The target is a DUF4325 domain-containing protein.

Target sequence: MVEINICDDFTDTPGARTYDDGEFSGQEFYDKILLPKYEEALKKKVKLQIDLDGTYGYASSFLNEAFSRLGNKYKPNEVWDNLILISNEVPKYIDKIKEYIYEKRK

Starting minibinder sequence: PNFDAEQAIELLERFAERRGEFDEEVQEMLASTLRKHREVEELGIGDPDKVEMEMNYLLKIIHERHPEVFLEVLRQ

All structures and effects here come from computed predictions of the interface, and none was confirmed by experiment.

The first round tried K60T in helix 3 of the binder, and it was predicted to be harmful. Neither the starting design nor the variant could be placed reliably on the target, so no contact explained the result. The starting design remained the current lead.

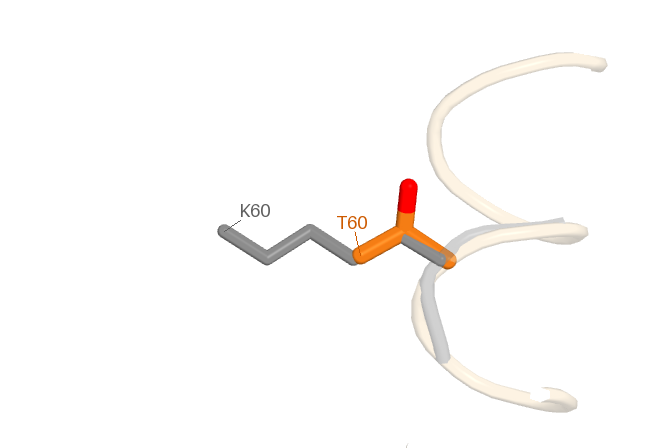
Close-up of K60T with the old binder laid onto the new pose, the old side chain in gray and the new in orange; target residues, blue in other close-ups, are too distant to be drawn. In every panel, a dashed line is a polar contact in that particular model; a bond that most other predictions lack is treated as absent in the text.

Next came H63M, further along the same helix, which was computed to be unfavorable. The binder's position was uncertain with either histidine or methionine, leaving the cause unknown, and H63 was retained.

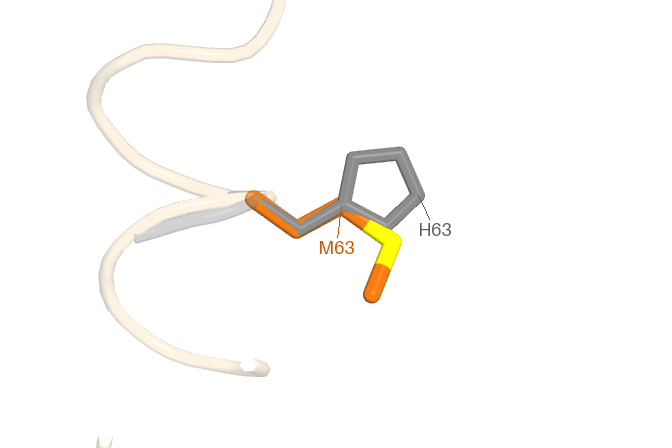
H63M with the old binder laid onto the new pose and no target residue near enough to draw.

With D49L, also in helix 3, the modelled interface deteriorated. A hydrophobic side chain replaced a negative charge, but neither version had a dependable binding mode from which to interpret the change. The mutation was dropped.

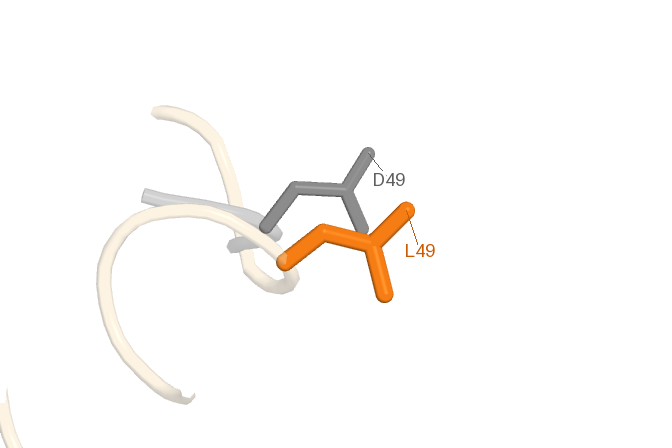
D49L with the old binder overlaid on the new pose and no target residue within drawing range.

The fourth round introduced N56F in helix 3, and it was predicted to be highly advantageous. Where the asparagine version had no well-defined placement, the phenylalanine packed against target Y56, G57 and Y58. A glycine between tyrosines can offer exposed backbone and aromatic surface, which probably suited a large, flat ring far better than a small polar amide. The N56F design became the current lead.

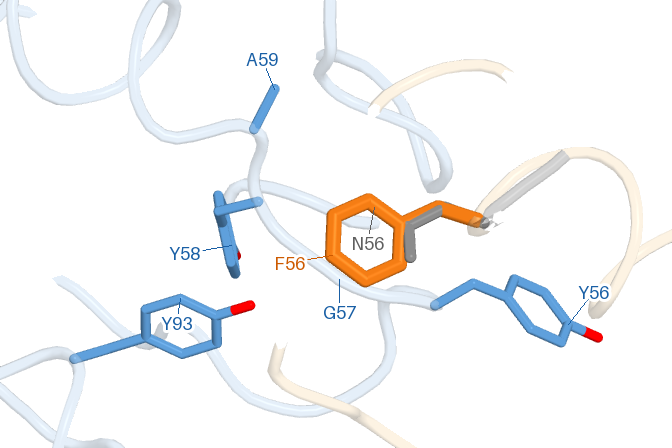
N56F beside target Y56, G57, Y58, A59 and Y93.

N2D, in the binder's N-terminal loop, was computed to be unfavorable. The asparagine had hydrogen-bonded to the backbone of target L52 and G57. Aspartate lost those bonds, although it still bonded to target T55 and E89, and it brought a negative charge close to target D53 and E89. Repulsion and the lost bonds plausibly outweighed its gains, including a new contact between binder F56 and target A59. The lead kept N2.

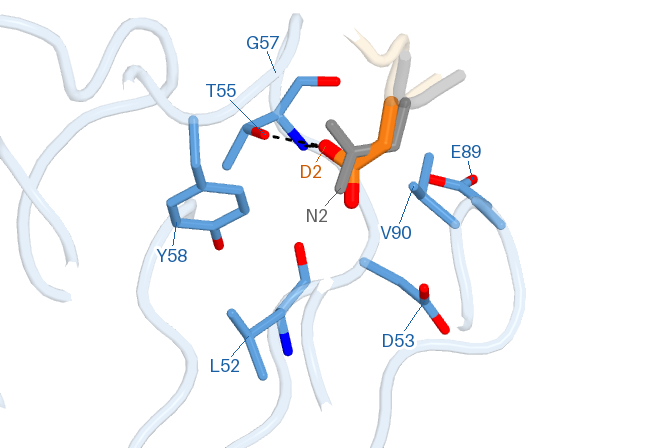
N2D among target L52, D53, T55, G57, E89 and V90.

The modelled interface improved with M53A in helix 3. Both methionine and alanine rested against target G15, so the contacts alone did not explain the gain. One possibility is that a methyl group fitted this close approach to the target backbone without the cost of confining a long, flexible chain. M53A joined N56F in the current lead.

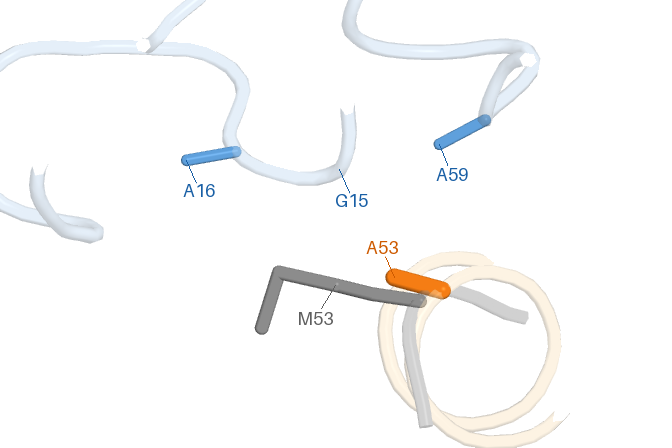
M53A next to target G15, A16 and A59.

Round seven tested F56L, which was predicted to be severely damaging. Leucine still touched target G57 and Y58 but no longer reached target Y56, and binder F3 lost its packing on that tyrosine too. Hydrophobicity alone appeared insufficient, perhaps because a branched aliphatic chain could not reproduce the broad face of a ring. Phenylalanine stayed.

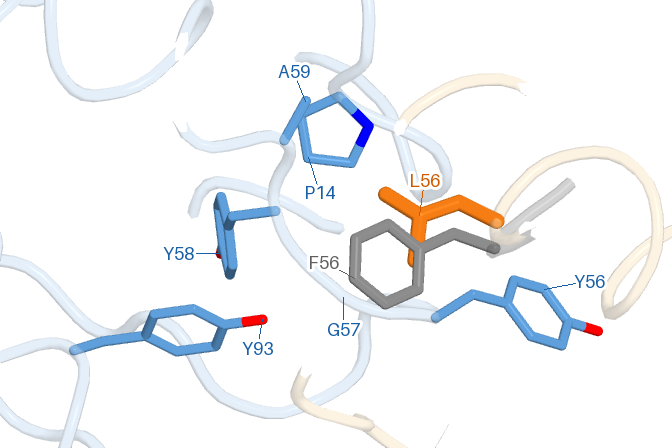
F56L with target P14, Y56, G57, Y58, A59 and Y93.

N2M, in the N-terminal loop, was predicted to be helpful. The asparagine's hydrogen bonds to target L52, T55, G57 and E89 disappeared. Methionine preserved the packing against target T55, E89 and V90 and extended it to L52, D53, Y58 and Y93. Burying a flexible, uncharged side chain among these residues seemed to be worth more than the polar bonds, for which water can compete. N2M was carried forward alongside M53A and N56F.

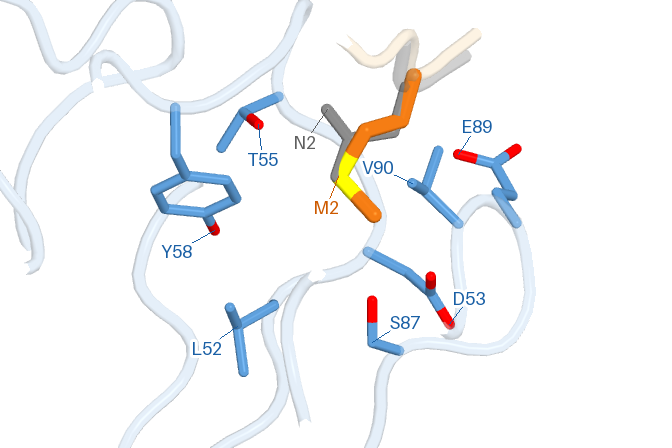
N2M surrounded by target L52, D53, T55, Y58, S87, E89 and V90.

The ninth round restored the original residue with F56N, and the modelled interface deteriorated sharply. Without the ring lying against target Y56, G57 and Y58, the binder again lacked a reliable placement. M2 and A53 therefore could not compensate, suggesting that binder position 56 anchored the complex. The current lead was unchanged.

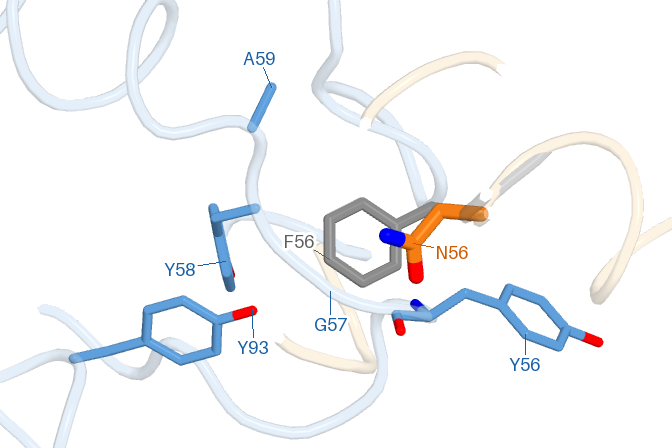
F56N with the variant laid onto the earlier design's pose, near target Y56, G57, Y58, A59 and Y93.

K60R in helix 3 was computed to be unfavorable. Lysine had formed a salt bridge with target D12 and lain against D12, T13 and Y56. Arginine kept all of this and added a hydrogen bond to target T13, so the contacts offered no clear reason for the decline. An extra bond did not guarantee a better prediction, and K60 was retained.

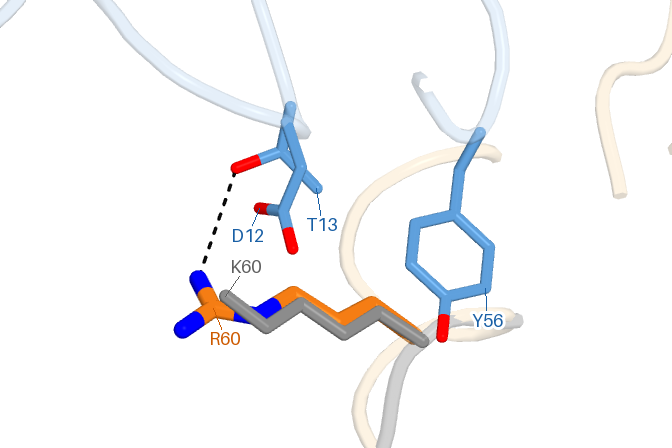
K60R beside target D12, T13 and Y56.

F56L was then tried in the lead that carried M2, where it was predicted to be harmful. Leucine again held on to target G57 and Y58 while losing target Y56, and binder M2 exchanged its contact with target T55 for one with G57. The penalty was less severe than before, but the same direction in both backgrounds supported a preference for the ring. F56 remained.

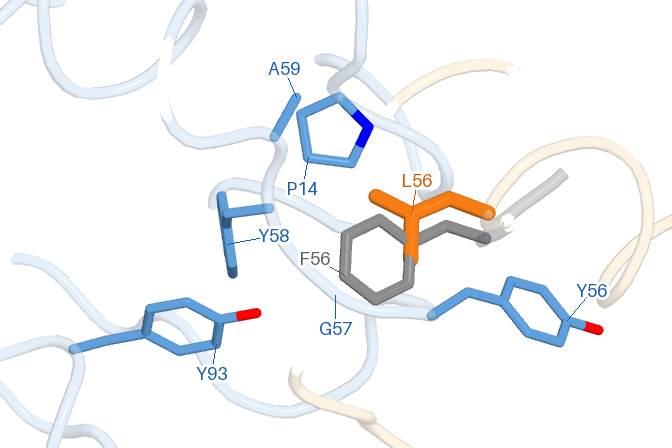
F56L shown against target P14, Y56, G57, Y58, A59 and Y93.

In round twelve, M2Y was predicted to be damaging. Tyrosine lay against target G54, T55, Y56 and E89, giving up the methionine's contacts with target L52, D53, Y58, V90 and Y93. Its backbone bonded to target T55 and E89, and binder P1 picked up target L52, Y58 and S87, but binder F3 lost its backbone hydrogen bond with target Y56. The rigid ring probably did not fit where methionine had, forcing the loop to rearrange. The lead kept M2.

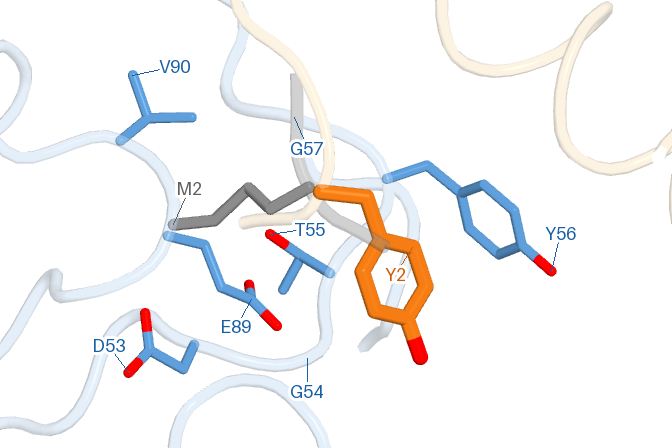
M2Y among target D53, G54, T55, Y56, G57, E89 and V90.

F56Y was predicted to be tolerated, faring about as well as the current lead. The binder's new tyrosine preserved the packing on target Y56, G57 and Y58 and added a hydrogen bond to target Y93. The shared aromatic ring seemed to be what mattered, with the hydroxyl bringing no net benefit. The mutation was not adopted.

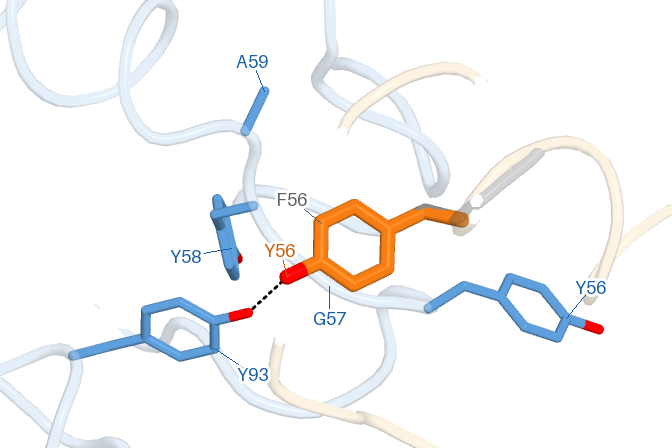
F56Y next to target Y56, G57, Y58, A59 and Y93.

With F56I, the modelled interface deteriorated. Isoleucine touched target Y56, G57 and Y58, as phenylalanine had, and also reached T13 and A59. Elsewhere, binder F3 stopped packing on target Y56, while binder M2 traded its packing on target T55 for a backbone hydrogen bond there and a contact with G57. Taken with the leucine and tyrosine results, this suggested that a flat aromatic shape mattered more than touching additional neighbors. F56 was kept.

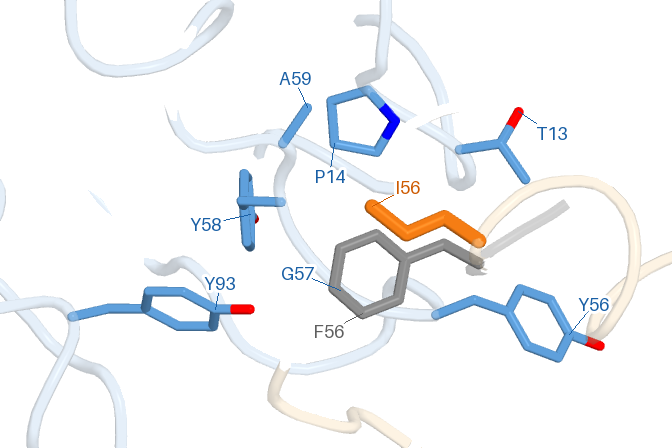
F56I with target T13, Y56, G57, Y58, A59 and Y93.

Y57V in the binder's helix 3 was predicted to be harmless. Tyrosine had only grazed target T13, and valine packed against it with no appreciable change in outcome. The position appeared to be peripheral, and the current lead stayed as it was.

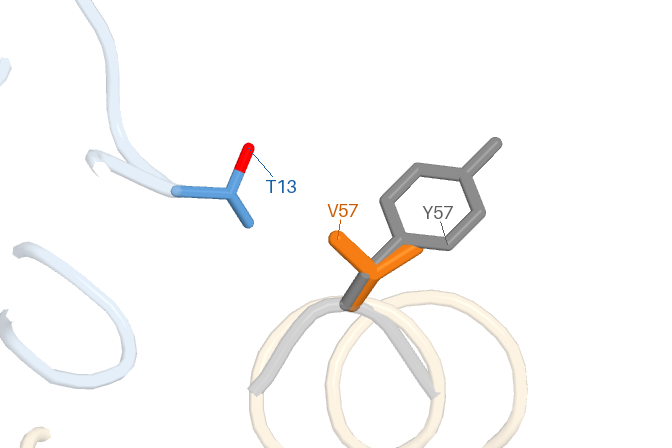
Y57V beside target T13.

D4S, in the N-terminal loop, was computed to be roughly neutral. The aspartate's salt bridge with target K92 was lost, and serine merely brushed target V90, K92 and Y93. Either that bridge contributed little, or a new backbone hydrogen bond between binder M2 and target T55 offset its loss. The lead retained D4.

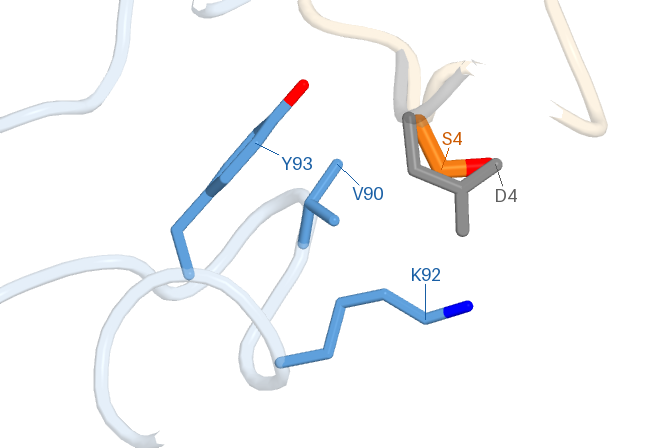
D4S near target V90, K92 and Y93.

Round seventeen tested D49Q in helix 3, which was predicted to be harmful. Both side chains touched target S61, but the aspartate's salt bridge with target R17 became a hydrogen bond from a neutral amide. The arginine probably favored a partner of opposite charge, and the mutation was discarded.

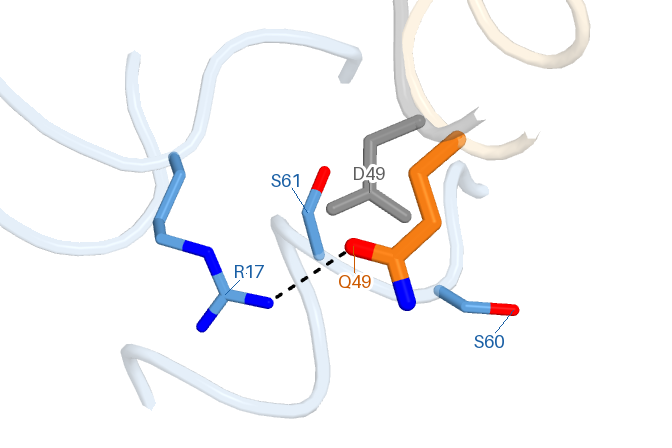
D49Q with target R17, S60 and S61.

The best design overall combined N2M, M53A and N56F. It was computed to be far more favorable than the starting design, and its interface was predicted with confidence.

Final minibinder sequence: PMFDAEQAIELLERFAERRGEFDEEVQEMLASTLRKHREVEELGIGDPDKVEAEMFYLLKIIHERHPEVFLEVLRQ

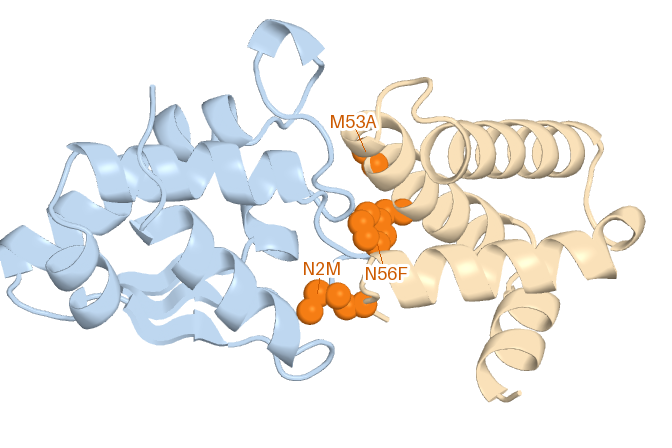
The whole final complex, with the target in pale blue, the binder in pale orange and the side chains that differ from the start as orange spheres.

Above all, the predictions favored an aromatic ring at binder position 56, lying against target Y56, G57 and Y58. Phenylalanine and tyrosine both served, whereas leucine, isoleucine and asparagine fell short. At binder position 2 they favored a flexible, hydrophobic methionine reaching target L52, Y58, V90 and Y93, and disfavored both a bulky tyrosine and a negative charge near target D53 and E89. At binder position 53, facing target G15, a small alanine was preferred to methionine.

Around this core, the predictions favored keeping binder D49 paired with target R17, and lysine rather than arginine at binder position 60, opposite target D12. Binder F3 and H63 packed against and hydrogen-bonded to target Y56, and binder E52 engaged target A59 and S60, although none of these was varied once the binder had a reliable placement. Binder positions 4 and 57 accepted the substitutions tried. Across the interface, matching the target's shape and charge appeared to count for more than simply adding hydrogen bonds or contacts.